# Mutating a nanobody against Immunity protein 7

The site on Immunity protein 7 posed a mixed chemical problem. Its glycine-rich loops offered backbone groups for hydrogen bonding but few side chains to hold, and its nonpolar patches lay among both acidic and basic residues. All structures here, and every gain, loss or tie in binding, were computed rather than measured.

Target sequence: MLAELLTEIERQDEGDGREPLVSLELFFEDNDDHGSIGGNLSEHPGVPAFYATLRRVRDRADVTDVLVGISVVPGGGEWPFSDRVQVVTSAPAGDVHAWVAELVPDSVAQKARAVTVWWG

Starting nanobody: QLQLVESGGGLVQAGGSLRLSCTASGSPHNMGWFRQGPGKEREFVAYITSNGLRTYYADSVKGRFTISRDNAKNTLYLQMNSLKSEDTAVYYCAAPVNPIDGGRVWGKGTRVTVSS

Predicted starting complex, target first:
């Protein structure tokens, strides 16, 4: 649902340079672009594997939400790129790292009330 | 702390070529090129992953521009071929400051002018 994703990205643009944060459904539904997330991975687990794993993380009782950060919007009908996911949780970064280990993140670290999972 | 310095811009006739460079003061992760034409908002041009395995291009530059990087030199390149007047812009190099913070560092830009 690229059009809905682009509309939400534009809605969040307040001109202050903050990267938009979108739902798993907005980013992943109809997304078949393996470069849109985890594009640095030499053995990419597949976009469906990202979606399934991140949904399981979101379904945990100790997780409030899982949001996808938008790093680049290329235009021309292409899918936006994401370098990171924010897991809104009180769980420590080590636990979150274990939950997403199959996605082979490059970095997992806590900031405030969220844990950021980074590919890049 | 990370600093990005672009070079290689100039005046070129339509159909010509230029190669832009961006030297980083450290070891950035993913990197990209953006541009801002006269009276326009800054727009995406090209993006390359930290290990160089994946590249993305704006539709307007596909087939004409090639992004690459040399990680031993902490340098990002943009080879621009078949230049058009629409490519006239200030070109900016960008990289994430910190994967946790989500912010970007921008270079000061290098000007490209394509004359017809």
């Amino acid at each position: 649902m690229l059009a809905e994703l682009l509309t939400e990205i534009e809605r969040q643009d307040e001109g202050d340079g903050r990267e938009p944060l979108v739902s798993l459904e907005l980013f992943f539904e109809d997304n078949d672009d393996h470069g849109s997330i985890g594009g640095n991975l030499s053995e990419h687990p597949g976009v469906p594997a990202f979606y399934a794993t991140l949904r399981r993380v979101r379904d945990r009782a100790d997780v409030t939400d899982v949001l996808v950060g938008i790093s680049v919007v290329p235009g021309g009908g292409e899918w936006p790129f994401s370098d990171r996911v924010q897991v809104v949780t009180s769980a420590p970064a080590g636990d979150v790292h274990a939950w997403v280990a199959e996605l082979v993140p490059d970095s997992v670290a806590q900031k405030a009330r969220a844990v950021t999972v980074w590919w890049g | 702390q990370l600093q990005l310095v672009e070079s290689g811009g100039g005046l070129v006739q339509a159909g010509g070529s230029l190669r832009l460079s961006c030297t980083a003061s450290g070891s950035p992760h993913n990197m990209g090129w953006f541009r801002q034409g006269p009276g326009k908002e800054r727009e995406f041009v090209a993006y390359i992953t930290s290990n160089g395995l994946r590249t993305y291009y704006a539709d307007s530059v596909k087939g004409r521009f090639t992004i690459s990087r040399d990680n031993a030199k902490n340098t990002l390149y943009l080879q621009m071929n078949s230049l058009k007047s629409e490519d006239t812009a200030v070109y900016y190099c960008a990289a994430p400051v910190n994967p946790i913070d989500g912010g970007r560092v921008w270079g000061k830009g290098t000007r490209v002018t394509v004359s017809s």

Numbering runs sequentially along each chain, without an antibody scheme. Each variant was made from the parent sequence, the best design at that point, and its mutations were kept only if predicted binding improved.

## Arg54 to His

Against the parent sequence, Arg54 to His was predicted to leave binding about the same. The arginine had rested against target His34, Gly35 and Gly39 and hydrogen-bonded to the His34 backbone. Histidine kept only the glycine contacts, suggesting that this bond contributed little. Arg54 stayed.

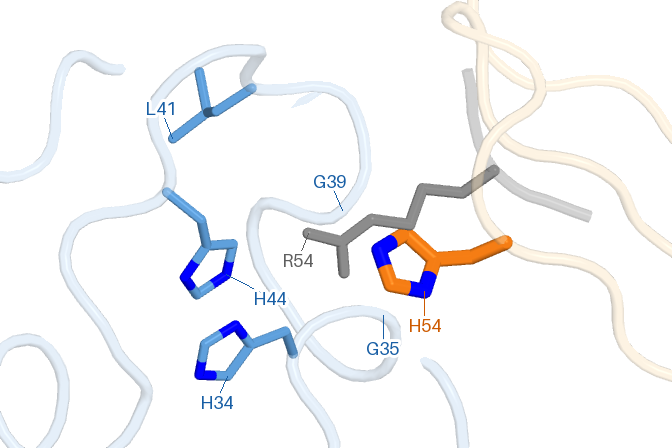
Arg54 to His, with the old side chain in gray, the new in orange, and target residues including His34, Gly35 and Gly39 in blue. Dashes in these pictures mark polar contacts in a single prediction; the text follows the consensus of the predictions, so the two can differ.

## Thr49 to Ile and Ser50 to Arg

Thr49 to Ile with Ser50 to Arg appeared to improve predicted binding greatly. Isoleucine retained threonine's contacts with target Gly39 and Asn40 and also reached target Phe81, a suitable partner for a nonpolar branch. Position 50 exchanged a hydrogen bond to target Gly120 for packing against target Asn40 and a bond to it from the binder backbone.

Binder Asn30 left target Asp83 and, like binder Asn51, gained a bond to target Asn40. This network may explain the gain, though the two mutations' shares were unresolved. Both entered the parent sequence.

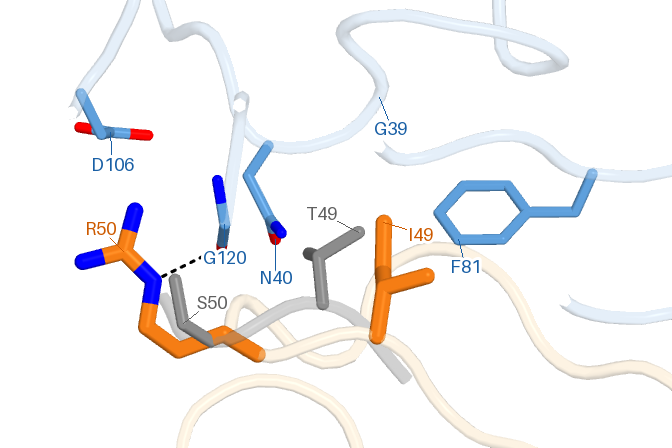
Thr49 to Ile and Ser50 to Arg, with target Gly39, Asn40, Phe81 and Gly120.

## Tyr47 to Phe and Arg104 to Gly

Tyr47 to Phe with Arg104 to Gly yielded a binder expected to grip less firmly than the parent. Phenylalanine preserved the ring's contacts with target Val72 and Phe81, whereas glycine lost arginine's hydrogen bond to the target Ser71 backbone. Binder Arg54 also lost its bond to target Gly35. Removing Arg104 seemed the likelier cause, but was not tested alone.

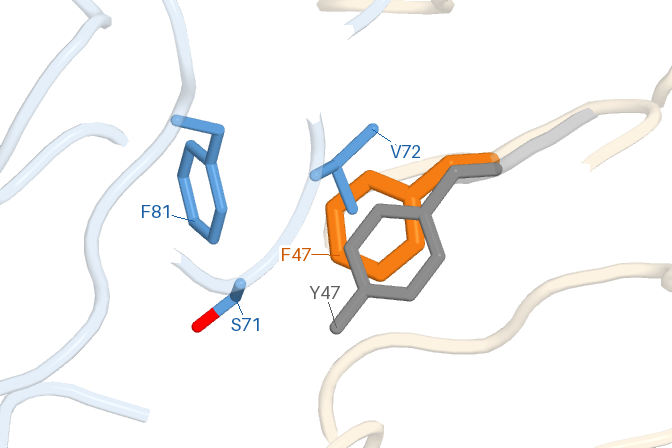
Tyr47 to Phe, with target Ser71, Val72 and Phe81.

## Tyr47 to His and Arg50 to Thr

Carrying Tyr47 to His and Arg50 to Thr, the nanobody was predicted to be a far weaker binder. The original residues had engaged target Val72 and Phe81, and target Asn40, respectively. The variant could not be placed reliably on the target, so its contacts were unknown.

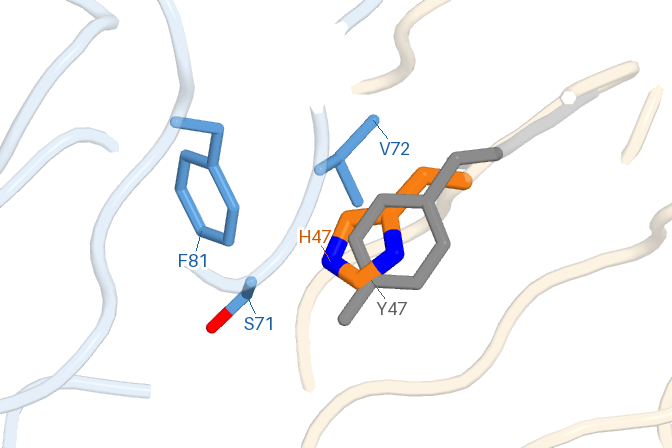
Tyr47 to His, with target Ser71, Val72 and Phe81.

## Asn51 to Arg and Tyr56 to Phe

After Asn51 to Arg and Tyr56 to Phe, computed binding was reduced. Asparagine had hydrogen-bonded to target Gly39 and Asn40, while the longer arginine only grazed target Asn40 and Asp106. At binder position 56, phenylalanine kept target Phe81 but lost Val72 and Pro74. Either change could have been responsible.

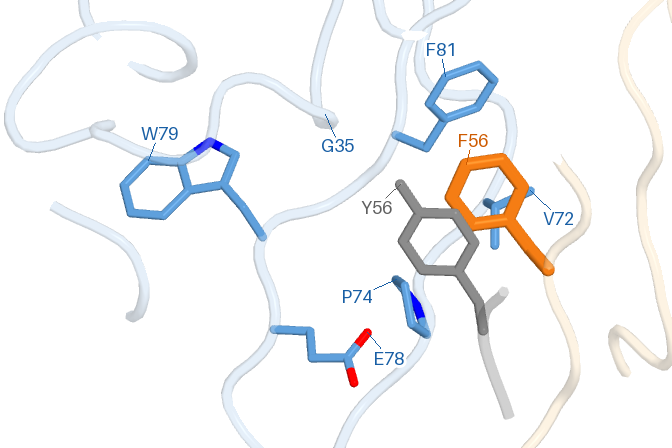
Tyr56 to Phe, with target Val72, Pro74 and Phe81.

## Arg50 to Thr

With Arg50 to Thr, the modelled hold on the target loosened sharply. Position 50 left target Asn40 and bonded to the target Gly120 backbone, as the starting serine had. Binder Asn30 switched back from target Asn40 to Asp83, and binder Ile49 lost target Gly39. Arginine therefore seemed to support the whole arrangement around target Asn40, which Ile49 did not preserve without it.

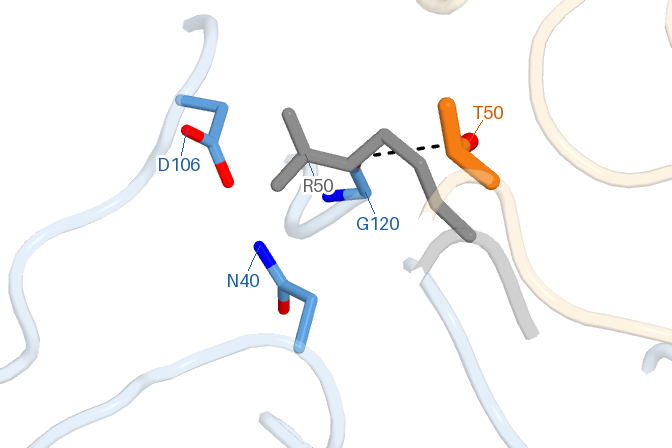
Arg50 to Thr, with target Asn40, Asp106 and Gly120.

## Tyr47 to Gly and Arg104 to Leu

Relative to the parent, Tyr47 to Gly with Arg104 to Leu was predicted to leave a much poorer binder. The mutations removed the ring lying against target Val72 and Phe81 and the arginine bonded to target Ser71. Both losses plausibly mattered, but no dependable complex emerged to confirm this.

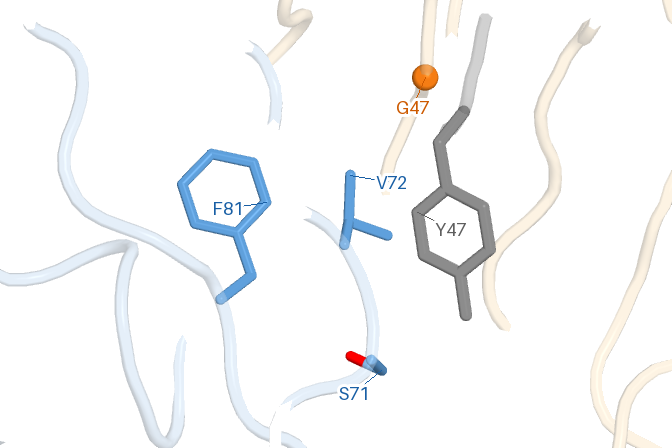
Tyr47 to Gly, with target Ser71, Val72 and Phe81.

## Tyr47 to Leu and Tyr56 to Val

Tyr47 to Leu with Tyr56 to Val appeared to impair modelled binding. Both smaller side chains still met target Phe81, and Val56 kept target Pro74, but neither reached target Val72. Binder Asp59 gained a backbone bond to target Pro74, while binder Asn30 lost its bond to target Asn40. Aliphatic groups may have covered this patch less well than rings.

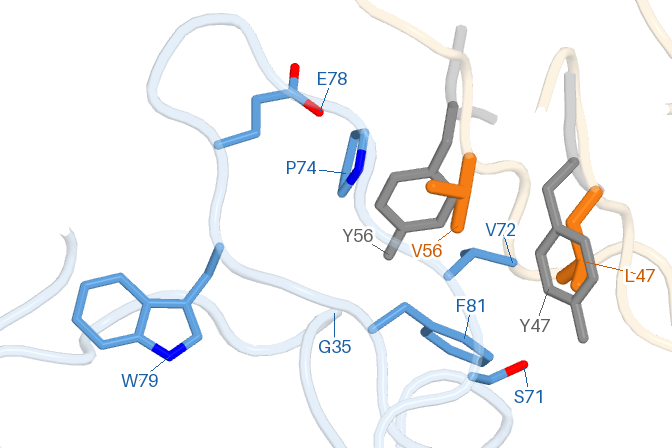
Tyr47 to Leu and Tyr56 to Val, with target Val72, Pro74 and Phe81.

## Arg54 to Tyr

Arg54 to Tyr yielded a binder predicted to grip far less firmly. In this parent, arginine formed a salt bridge with target Asp33 and a hydrogen bond to the target Gly35 backbone. Tyrosine replaced these with packing along target His34, Gly35 and Gly39. Other polar contacts appeared, but binder His29, Asn30 and Ile49 lost interactions with target Gly120, Asn40 and Gly39, respectively, so the cost may have extended beyond position 54.

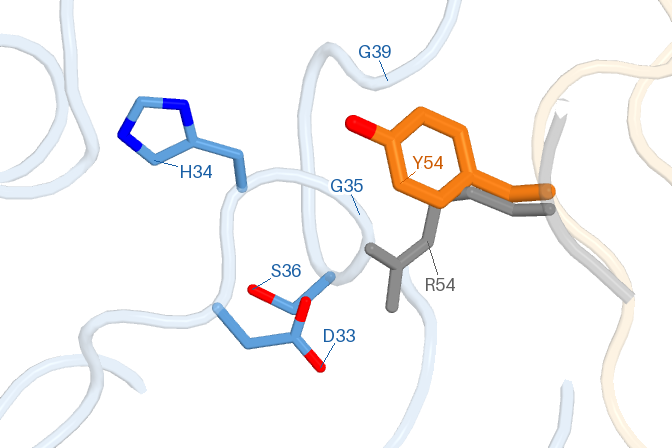
Arg54 to Tyr, with target Asp33, His34, Gly35 and Gly39.

## Asn30 to His and Gly102 to Lys

Carrying Asn30 to His and Gly102 to Lys, the nanobody was expected to bind much more weakly than its parent. Asparagine had bonded to target Asn40, and glycine had just brushed target Arg84. A disrupted bond or repulsion between positive charges was conceivable, but the variant's position was too uncertain to tell.

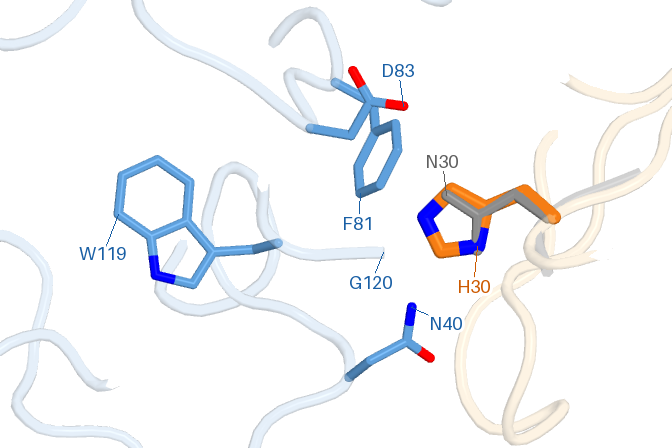
Asn30 to His, overlaid on the parent's pose, with target Asn40, Asp83 and Gly120.

## Arg54 to Gln

After Arg54 to Gln, predicted binding was greatly reduced. Neutral glutamine touched only target Gly39, giving up the salt bridge to target Asp33 and the bond to target Gly35. Binder Asn30 again moved from target Asn40 to Asp83, and binder His29 lost target Trp118 and Gly120, suggesting a wider shift of the interface.

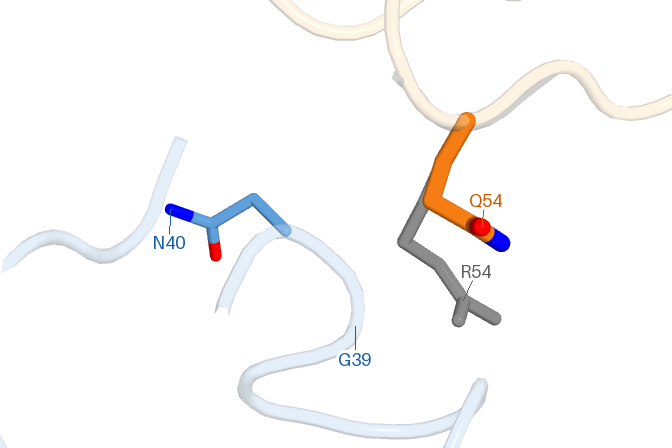
Arg54 to Gln, with the parent overlaid on the variant's pose beside target Gly39 and Asn40.

## His29 to Asn and Arg50 to Leu

With His29 to Asn and Arg50 to Leu, the computed hold became far looser. Histidine had lain against target Trp118 and Gly120, and arginine against target Asn40. The result fitted a preference for Arg50, but with two mutations and no trustworthy pose, the cause remained open.

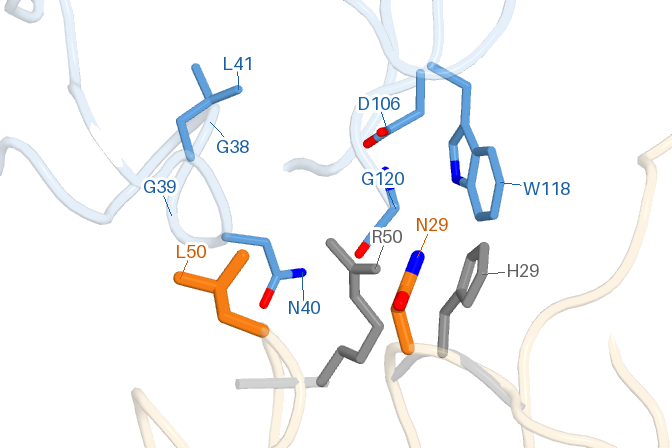
His29 to Asn and Arg50 to Leu, overlaid on the parent's pose, with target Asn40, Trp118 and Gly120.

## Tyr56 to Phe and Gly102 to Glu

Against the parent sequence, Tyr56 to Phe with Gly102 to Glu was predicted to give a better binder. Phenylalanine kept target Pro74 and Phe81 but lost Val72. Where glycine had grazed target Arg84, glutamate lay against target Glu19, a pairing of like charges that did not readily explain a gain.

The benefit may have been indirect. Binder Tyr57 gained a backbone-to-backbone bond with target Gly75 and binder Ile100 reached target Lys111, although binder Arg54 lost its bond to target Gly35. Both mutations were carried forward, with neither credited alone.

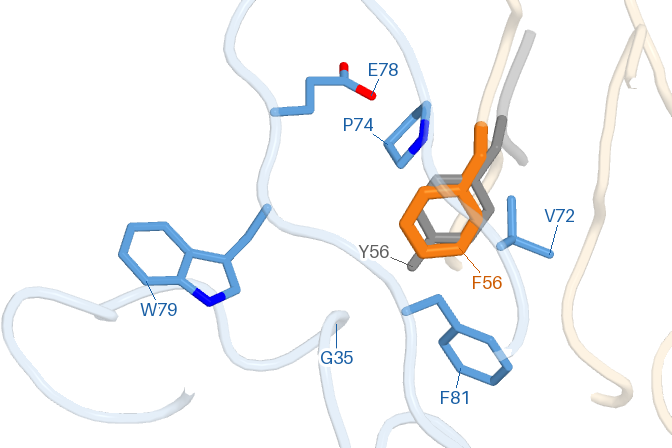
Tyr56 to Phe, with target Val72, Pro74 and Phe81.

## Ile100 to Val

Ile100 to Val appeared to have little effect on predicted binding. One carbon smaller, valine kept target Lys111 but lost the contact with target Ala109 and the backbone's bond to target Arg84. Those interactions seemed dispensable, but with no gain, Ile100 stayed.

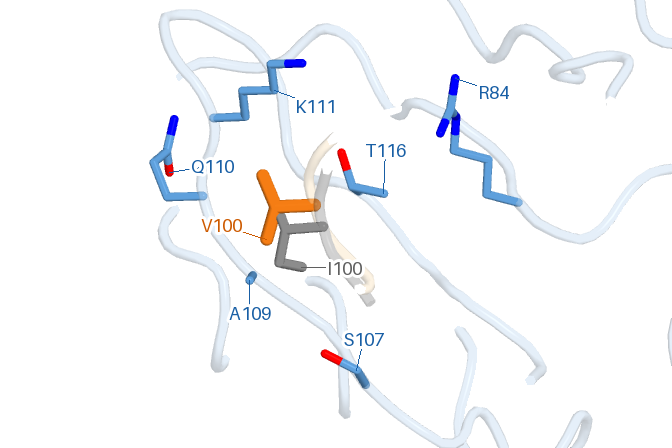
Ile100 to Val, with target Arg84, Ala109 and Lys111.

## Phe56 to Tyr and Ile100 to Gln

Phe56 to Tyr with Ile100 to Gln yielded a binder modelled as gripping less firmly. Tyrosine regained target Val72, but the neighbouring binder Tyr57 lost its bond to target Gly75. Polar glutamine kept target Ala109 while losing Lys111 and Arg84. The two effects could not be separated.

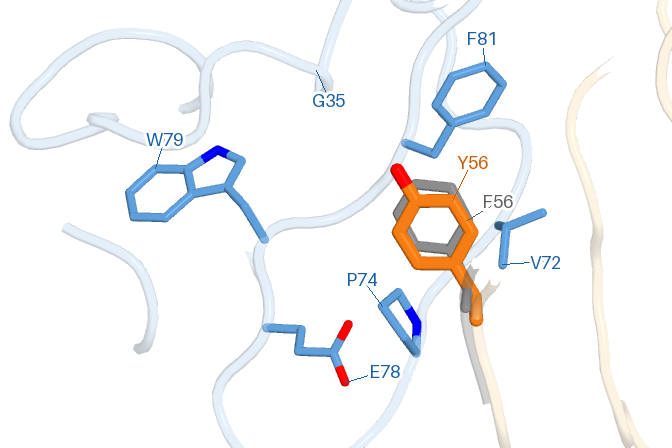
Phe56 to Tyr, with target Val72, Pro74 and Phe81.

## Arg54 to Tyr

Carrying Arg54 to Tyr, the nanobody was predicted to be a stronger binder than its parent. Tyrosine traded the salt bridge with target Asp33 for packing on target His34, Gly35 and Gly39, where glycines can let a flat ring approach the backbone.

The same mutation had fared far worse before Phe56 and Glu102 arrived, despite touching the same residues. Arginine had since lost its bond to target Gly35, so replacing it perhaps cost less, and this time contacts elsewhere held. Tyr54 was kept.

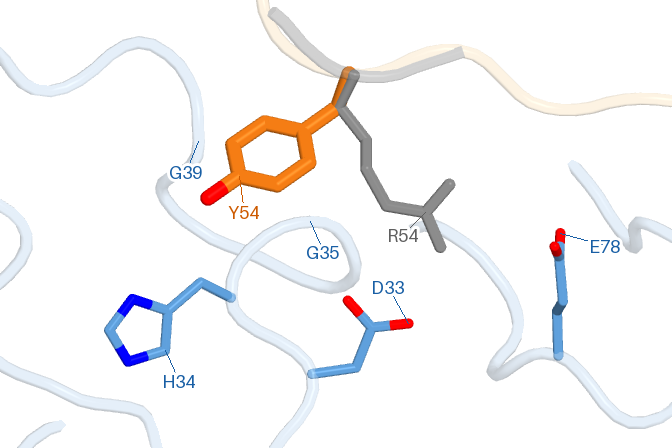
Arg54 to Tyr, with target Asp33, His34, Gly35 and Gly39.

## Arg50 to His and Tyr54 to Gln

After Arg50 to His and Tyr54 to Gln, computed binding fell steeply. Histidine met target Gly120 in place of Asn40, and glutamine exchanged the ring's packing for a bond to the target Gly35 backbone. Binder Asn30 and Asn51 lost bonds to target Asn40 and Gly39, respectively, and new salt bridges elsewhere apparently did not compensate.

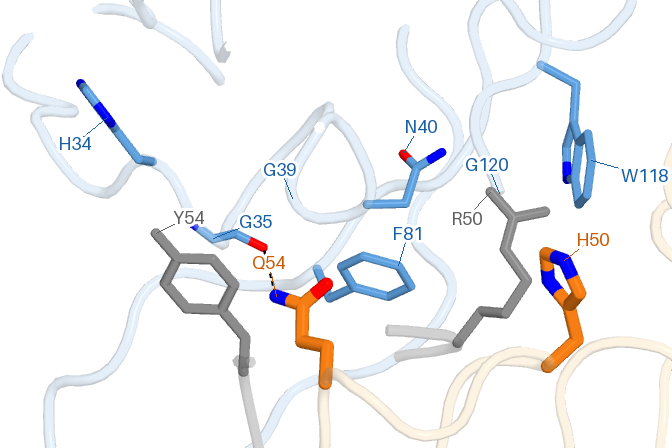
Arg50 to His and Tyr54 to Gln, with target Gly35, Gly39, Asn40 and Gly120.

## What the target wants from a binder

The best design combined Thr49 to Ile, Ser50 to Arg, Arg54 to Tyr, Tyr56 to Phe and Gly102 to Glu. It was predicted to bind far better than the start, with a confidently modelled interface.

Final sequence: QLQLVESGGGLVQAGGSLRLSCTASGSPHNMGWFRQGPGKEREFVAYIIRNGLYTFYADSVKGRFTISRDNAKNTLYLQMNSLKSEDTAVYYCAAPVNPIDEGRVWGKGTRVTVSS

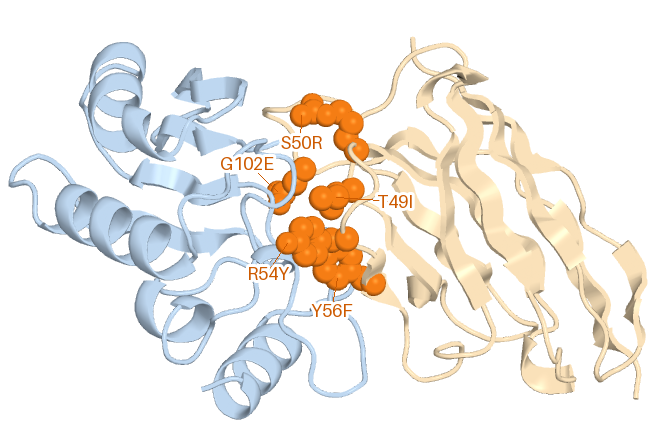
The final complex, with the target in pale blue, the binder in pale orange and the mutated side chains as orange spheres.

The predictions favored a network around target Gly39 and Asn40, built from binder Asn30, Ile49, Arg50 and Asn51. Every variant replacing Arg50 fared far worse, though only threonine was tested alone. They also favored aromatic rings at binder positions 47 and 56 over target Val72, Pro74 and Phe81, and Arg104 beside target Ser71, all on the evidence of paired mutations. Binder position 100 accepted either isoleucine or valine, and Glu102 was at least tolerated.

At binder position 54, the preference depended on context: histidine matched arginine at the start, and tyrosine helped only once Phe56 and Glu102 were present. The predictions argued against glutamine there, against shrinking the aromatic pair, and against mutations that drew binder Asn30 away from target Asn40.